Client: My target is a DNA binding HTH domain-containing protein from Hyphomonas beringensis, possibly just one domain of it: MEAISPIPIKDESGELRALQDVERDILQYAIDFYDGHMSEVSRRLGIGRSTLYRKVREYDLDVRAEREAS

The starting binder is this nanobody: QVQLVESGGGSVQAGGSLRLSCAASGYTLSNHIVAWFRQAPGKGDERVAVIASAFGLTNYADSVKGRFTISQDNAKNTVYLQMNSLKPEDTALYYCASLKYGPGRRTPPNWGQGTQVTVSS

Structure prediction before any mutation:
């Protein structure tokens, strides 16, 4: 499925991107948009929490958890 | 040079309203996630609102839902936070951040320096 906005499914040469690269970008966006609240990300994307955490590890995603006082 | 600058803070009595602005220069906010954070003395940062206008999405912290509204004016390259029904516990330094999204290496957020909001009872 084509991204509605600036997460493209094609690379600069016009070829389809690898599916995992598109998924990685979508997951990273969702984590950022929901401020690292993984239950919201899981619910919104329709994937289980354990699957989400596995993908975070597999894709080396950044979980933005900068909500704590230093 | 890129900058993100907040304005509109000040002092107001409980029940009052303020509108904060977060203006970007040197880059365009339309392909960024833009969020408002606040930091009260002795507390950690709280993200109070976020907008991703390219997707038409907004989200709010439960503590401000129904009282705060985030919006974006791409022609002015500015994000706003309308704060209504203000309470003393809303007193904080409010600052915005923007984060570009999309393919490629993830870049660090751009952060503003903040604008003080003080709500007295």
């Amino acid at each position: 499925m084509e991204a509605i906005s600036p997460i493209p499914i094609k690379d600069e040469s016009g070829e389809l991107r690898a599916l995992q690269d598109v998924e990685r970008d979508i997951l990273q966006y969702a984590i950022d948009f929901y401020d690292g609240h993984m239950s919201e990300v899981s619910r919104r994307l329709g994937i289980g929490r354990s699957t989400l955490y596995r993908k975070v590890r597999e894709y080396d995603l950044d979980v933005r958890a900068e909500r704590e006082a230093s | 040079q890129v900058q993100l600058v907040e304005s509109g803070g000040g002092s107001v009595q409980a029940g009052g309203s303020l509108r904060l602005s977060c203006a970007a220069s040197g880059y365009t906010l339309s392909n960024h996630i833009v969020a408002w954070f606040r930091q009260a003395p002795g507390k950690g940062d709280e993200r109070v609102a976020v907008i991703a206008s390219a997707f038409g999405l907004t989200n709010y912290a439960d503590s401000v839902k129904g009282r705060f509204t985030i919006s974006q004016d791409n022609a002015k390259n500015t994000v706003y936070l309308q704060m209504n029904s203000l309470k003393p516990e809303d007193t904080a330094l409010y600052y915005c951040a923007s984060l570009k999204y999309g393919p490629g290496r993830r870049t660090p957020p751009n952060w503003g320096q903040g604008t003080q909001v003080t709500v007295s009872s």

Where do they meet?

Consultant: The site includes a helical stretch of the target bearing Gln28, Tyr29, Asp32 and Phe33, plus loop residues such as Pro6, Pro8 and Asp62. Numbering is sequential along each chain, with no antibody scheme. All structures and outcomes here are predictions from a structural model, unverified by measurement.

Client: The first candidate changes the binder's valine 50 to leucine and leucine 57 to phenylalanine. What happens?

Consultant: Both original CDR2 residues rest against the target's Phe33. The pair is predicted to be damaging, so the starting design remains the parent, the best so far on which changes are made. No reliable binding arrangement emerges. Two larger side chains may crowd Phe33, but neither can be singled out.

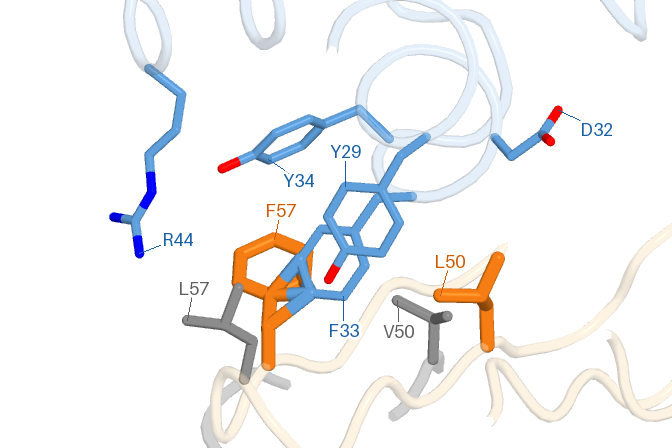
Valine 50 to leucine and leucine 57 to phenylalanine, with old side chains gray, new ones orange, and target residues including Tyr29, Phe33 and Tyr34 blue. Dashes in these pictures mark polar contacts in a single prediction; the text follows the consensus of the predictions, so the two can differ.

Client: What about isoleucine 33 to methionine?

Consultant: This CDR1 residue lies against Tyr29, Asp32 and Phe33 on the target helix. The calculation favors the change, and Met33 is carried forward. Methionine touches the same residues, so the gain may come from fit: its unbranched, flexible chain can follow a surface more freely than isoleucine can.

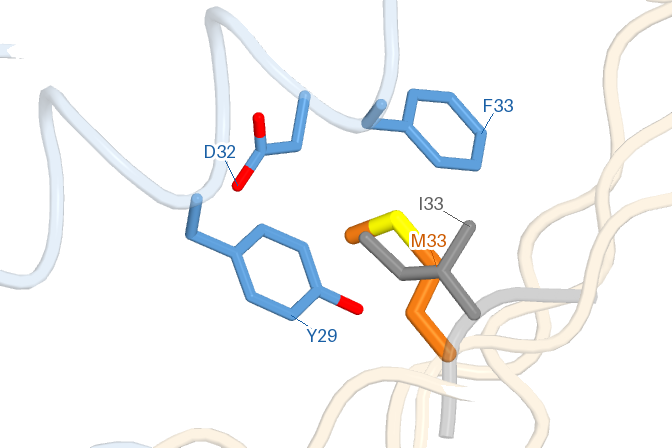
Isoleucine 33 to methionine, beside target Tyr29, Asp32 and Phe33.

Client: And serine 30 to arginine?

Consultant: Ser30, also in CDR1, has no lasting contact with the target. The change is predicted to be neutral, and the parent keeps serine. Arginine only grazes the target's Ile4, probably too lightly to matter.

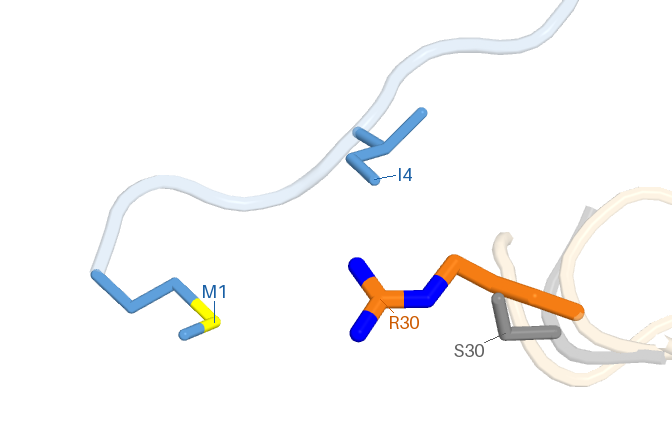
Serine 30 to arginine, with target Met1 and Ile4.

Client: How does methionine 33 to tryptophan fare?

Consultant: Met33 sits against the target's Tyr29, Asp32 and Phe33. Tryptophan is predicted to be severely deleterious, so methionine stays. The nanobody can no longer be placed with confidence, which suggests that the rigid double ring is too bulky for this spot.

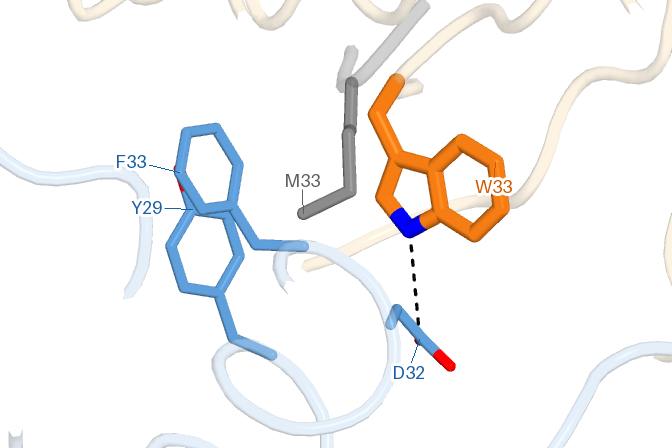
Methionine 33 to tryptophan, with target Tyr29, Asp32 and Phe33.

Client: Suppose the only change is leucine 57 to phenylalanine.

Consultant: Leu57 leans on the target's Phe33. The change is predicted to be tolerated, without advantage, and is not kept. The new ring still meets Phe33, while the binder's Phe55 trades target Tyr29 for Ile4 and Ser5. This casts suspicion on Leu50, or on the combination, in the first candidate, although the parent differs.

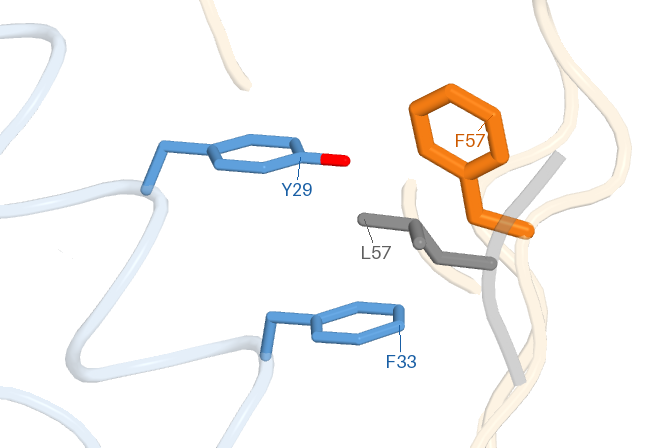
Leucine 57 to phenylalanine, with target Tyr29 and Phe33.

Client: What if alanine 52 to methionine comes with proline 103 to tryptophan?

Consultant: Ala52 in CDR2 touches the target's Tyr29 and Phe33, and Pro103 in CDR3 touches its Pro8. Together the changes are predicted to diminish binding, and both are dropped. Trp103 spreads over target Pro8, Lys10, Asp11 and Glu12, and the binder's Gly104 backbone gains a hydrogen bond to Asp25. Met52, however, exchanges Phe33 for target Pro6, which the binder's Ala54 loses. Disturbed CDR2 packing may outweigh the added contacts, though the two effects cannot be separated.

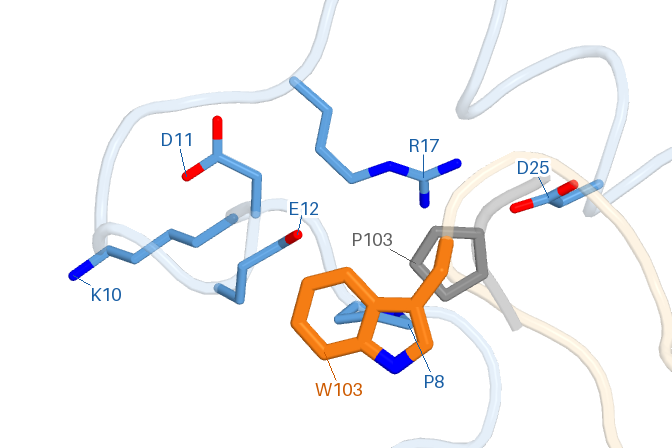
Proline 103 to tryptophan, with target residues including Pro8, Lys10, Asp11 and Glu12.

Client: How about serine 30 to arginine together with leucine 99 to isoleucine?

Consultant: Ser30 has no regular target partner, while Leu99 in CDR3 lies against the target's Asp32. This candidate is predicted to be advantageous and becomes the parent, with both changes. Arg30 makes no stable contact, Ile99 only brushes Asp32, and the binder's Trp111 leaves target Arg67, so the contacts do not explain the gain. Arg30 alone is neutral, which points toward Ile99 or the combination.

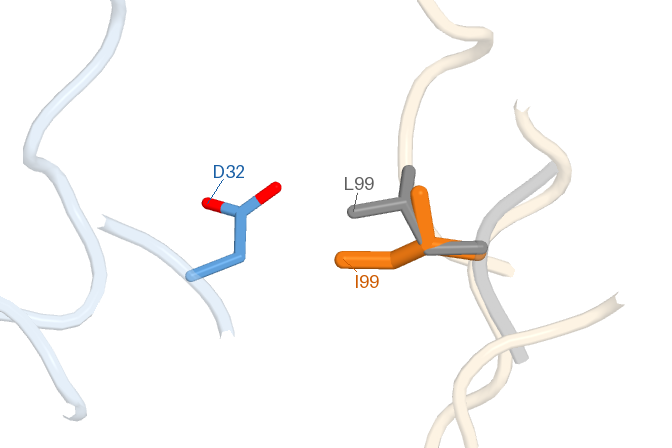
Leucine 99 to isoleucine, with target Asp32.

Client: What does methionine 33 to valine do?

Consultant: Methionine spans the target's Tyr29, Asp32 and Phe33. Valine is strongly disfavored by the calculation, and the parent stands. It reaches only Tyr29, and the nanobody shifts. The binder's Tyr101 and Gly102 lose their hold on target Pro6, despite new CDR3 contacts with Gln28 and Asp11. Valine is probably too short to cover this face of the helix.

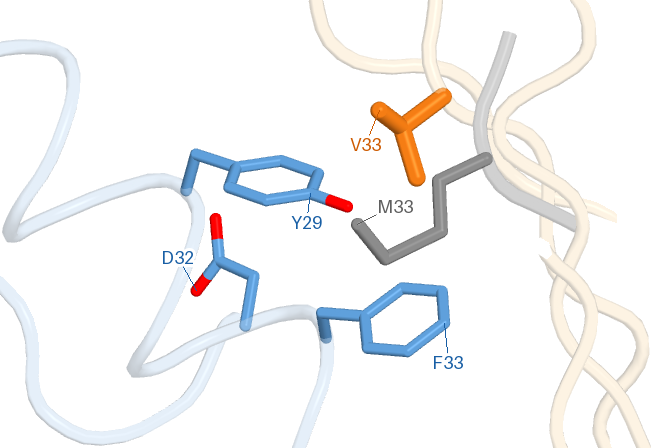
Methionine 33 to valine, with target Tyr29, Asp32 and Phe33.

Client: And alanine 52 to tyrosine, paired with arginine 106 to methionine?

Consultant: Ala52 nestles against target Tyr29 and Phe33. Arg106, in CDR3, lies along the target's Gln28 and Asp32 and forms salt bridges with Asp32 and Asp62. The pair is predicted to be highly damaging and is discarded. No dependable complex is modelled. Tyrosine may crowd the aromatic rings, and uncharged methionine cannot form salt bridges, so either or both could be responsible.

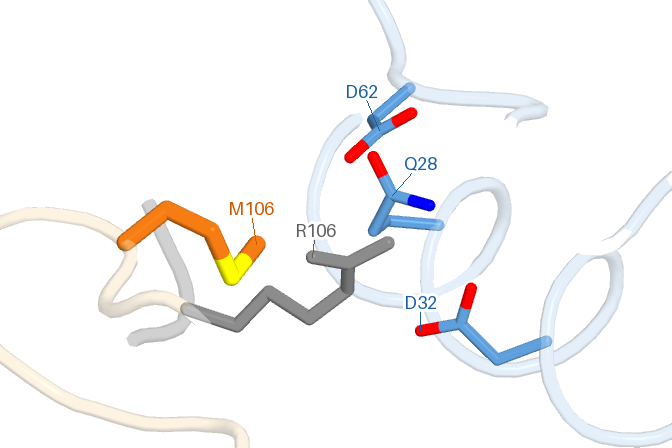
Arginine 106 to methionine, overlaid on the parent's pose, with target Gln28, Asp32 and Asp62.

Client: What about alanine 52 to leucine by itself?

Consultant: Alanine's methyl group is enough to meet both Tyr29 and Phe33 of the target. Leucine is predicted to diminish binding sharply, so alanine remains. Leu52 keeps only Tyr29, and the binder's Phe55 comes away from target Ile7 and Tyr29. Framework residues Tyr95 and Trp111 pick up target Arg67 and Glu66, respectively, without making up the loss. The extra bulk likely pushes CDR2 out of place.

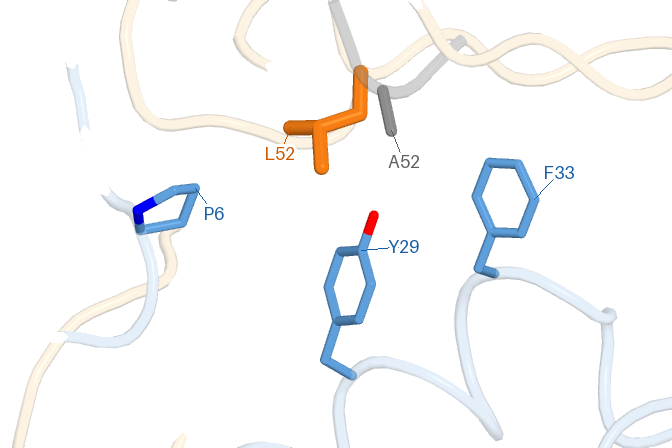
Alanine 52 to leucine, with target Pro6, Tyr29 and Phe33.

Client: How does arginine 106 to valine turn out?

Consultant: The arginine touches target Gln28 and pairs with the acidic Asp32 and Asp62. Replacing it is predicted to be deleterious, and the parent is unchanged. Valine finds no consistent partner, although the binder's Phe37 gains contact with target Arg64. A short, uncharged side chain presumably lacks both the reach and the charge that these aspartates call for.

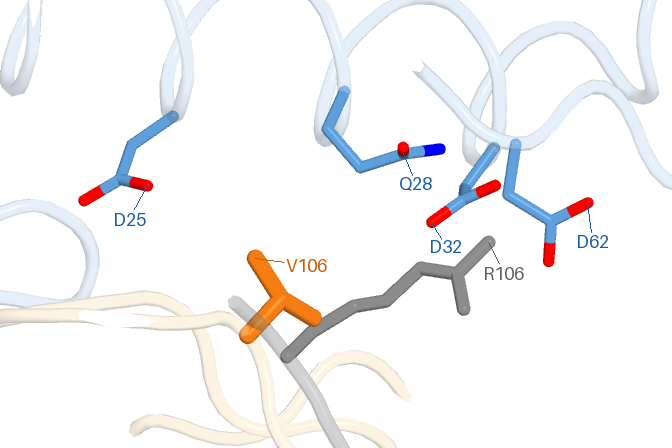
Arginine 106 to valine, with target Asp25, Gln28, Asp32 and Asp62.

Client: Consider methionine 33 to tyrosine plus tyrosine 101 to proline.

Consultant: Met33 covers target Tyr29, Asp32 and Phe33. Tyr101, in CDR3, touches the target's Pro6, Tyr29 and Asp32 and hydrogen bonds to that aspartate. The calculation heavily disfavors this candidate, and neither change is kept. It yields no trustworthy placement. A ring at 33 may be too large, while proline removes the hydrogen-bonding hydroxyl and constrains the backbone, but their shares in the loss are unknown.

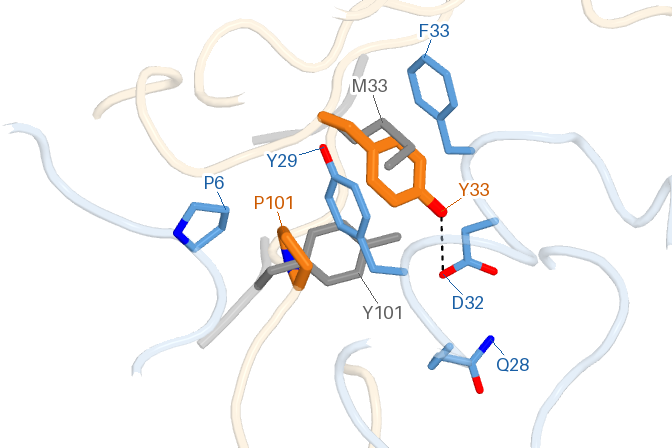
Methionine 33 to tyrosine and tyrosine 101 to proline, with target Pro6, Gln28, Tyr29, Asp32 and Phe33.

Client: What about methionine 33 to isoleucine, restoring the starting residue?

Consultant: In this parent, Met33 still meets target Tyr29, Asp32 and Phe33. The reversal is predicted to be very damaging, so methionine is retained. Isoleucine touches the same residues, but the binder's Tyr101 loses its packing and hydrogen bond with Asp32, and Gly102 loses its backbone hydrogen bond with target Pro6. Branching close to the backbone at 33 may unsettle CDR3, which also fits the valine result.

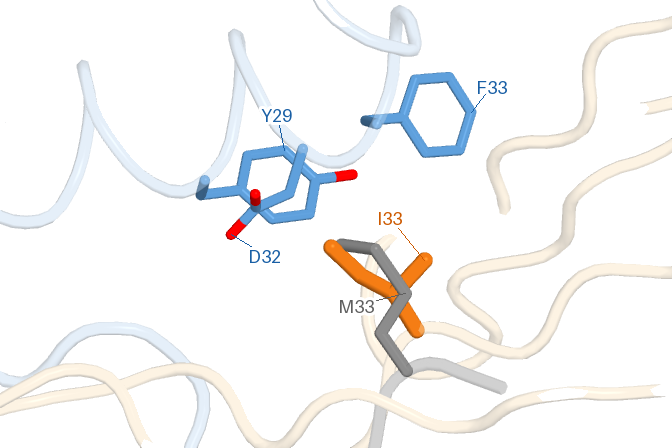
Methionine 33 to isoleucine, with target Tyr29, Asp32 and Phe33.

Client: And alanine 52 to proline?

Consultant: Ala52 is tucked against the target's Tyr29 and Phe33. Proline is predicted to be strongly deleterious and is not adopted. It touches target Pro6 and makes a backbone hydrogen bond to Tyr29, but the nanobody moves: its Ala54 and Phe55 lose Pro6, and Phe55 also loses target Ile7. Even this compact ring seems to distort how CDR2 sits.

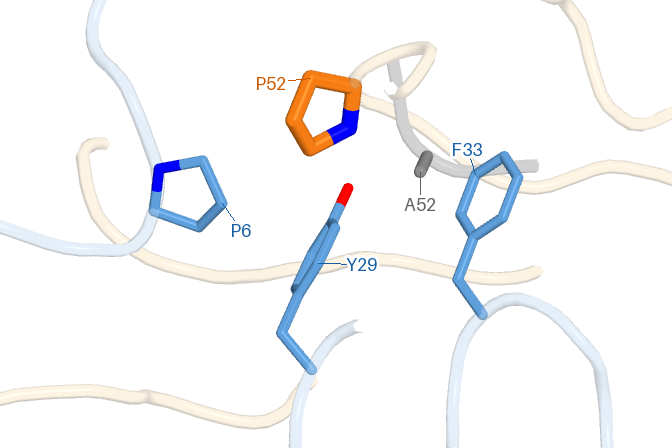
Alanine 52 to proline, with target Pro6, Tyr29 and Phe33.

Client: What comes of leucine 57 to phenylalanine with asparagine 59 to leucine?

Consultant: Both existing CDR2 residues contact the target's Phe33. The pair is predicted to diminish binding greatly, leaving the parent in place. Both replacements still touch Phe33, and Leu59 adds target Tyr34, but the binder's Phe55 loses Ile7 and its Tyr101 lets go of Asp32. Since Phe57 alone is tolerated in an earlier parent, Leu59 or the combined bulk is the likelier cause.

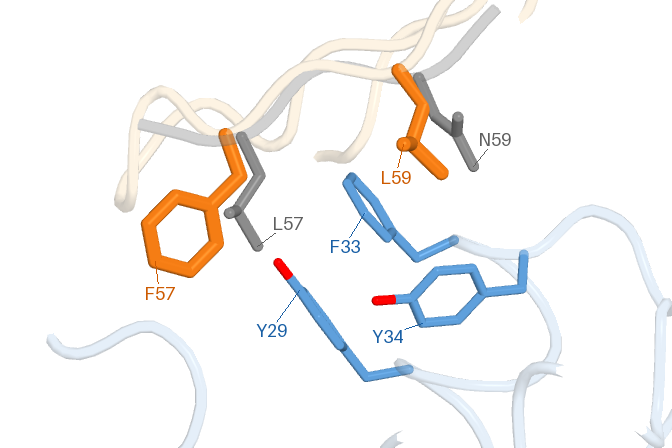
Leucine 57 to phenylalanine and asparagine 59 to leucine, with target Tyr29, Phe33 and Tyr34.

Client: How about lysine 100 to glycine?

Consultant: Lys100 lies in CDR3 without any persistent target contact. The change is predicted to boost binding, and this candidate becomes the parent. Glycine has no steady partner either, but the binder's Arg105 gains a salt bridge with target Glu12. Meanwhile, its Tyr101 and Arg106 stop packing against Asp32 while keeping their polar bonds to it, and Gly102 loses its hydrogen bond to target Pro6. Glycine's backbone freedom may let the loop settle differently.

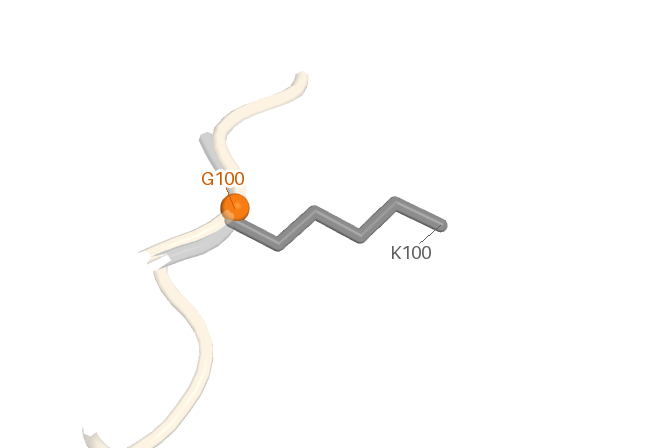
Lysine 100 to glycine, with no target residue near enough to be drawn.

Client: Which design comes out best overall?

Consultant: That one, combining serine 30 to arginine, isoleucine 33 to methionine, leucine 99 to isoleucine and lysine 100 to glycine. The calculation strongly favors it over the start, though confidence in its predicted interface is moderate. Its sequence is: QVQLVESGGGSVQAGGSLRLSCAASGYTLRNHMVAWFRQAPGKGDERVAVIASAFGLTNYADSVKGRFTISQDNAKNTVYLQMNSLKPEDTALYYCASIGYGPGRRTPPNWGQGTQVTVSS

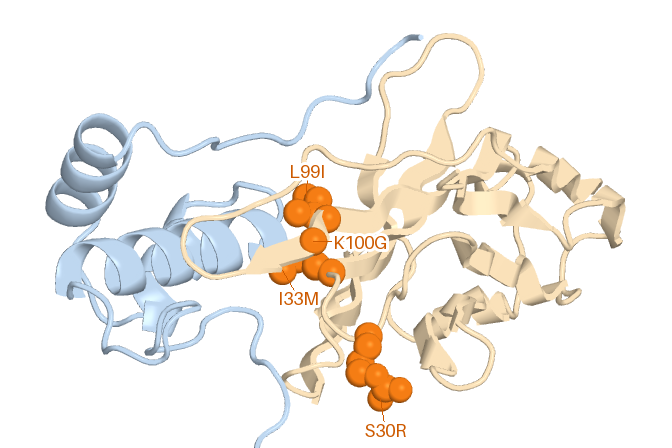
The whole final complex, with the target pale blue, the binder pale orange and side chains that differ from the start as orange spheres.

Client: So what does this target want from a binder?

Consultant: The predictions favor a close fit around the target's Tyr29, Asp32 and Phe33. On the binder, that means flexible, unbranched methionine at 33 and small alanine at 52, with Val50, Leu57 and Asn59 around target Phe33 and aromatic Phe55 linking target Pro6, Ile7 and Tyr29.

They also favor polar partners for the target's acidic residues: Arg106 for Asp32 and Asp62, Tyr101 for Asp32, and Arg105 for Glu12. Framework Arg47 hydrogen bonds to the helix backbone, though no candidate tests it. Residues with little direct contact count too, with glycine favored at 100 and isoleucine at 99 when accompanied by Arg30.

The predictions argue against valine, isoleucine or large rings at 33, anything bulkier than alanine at 52, losing the long, charged side chain at 106, and enlarging two of Phe33's partners at once. In these models, extra contacts seldom help when they come at the cost of the central fit.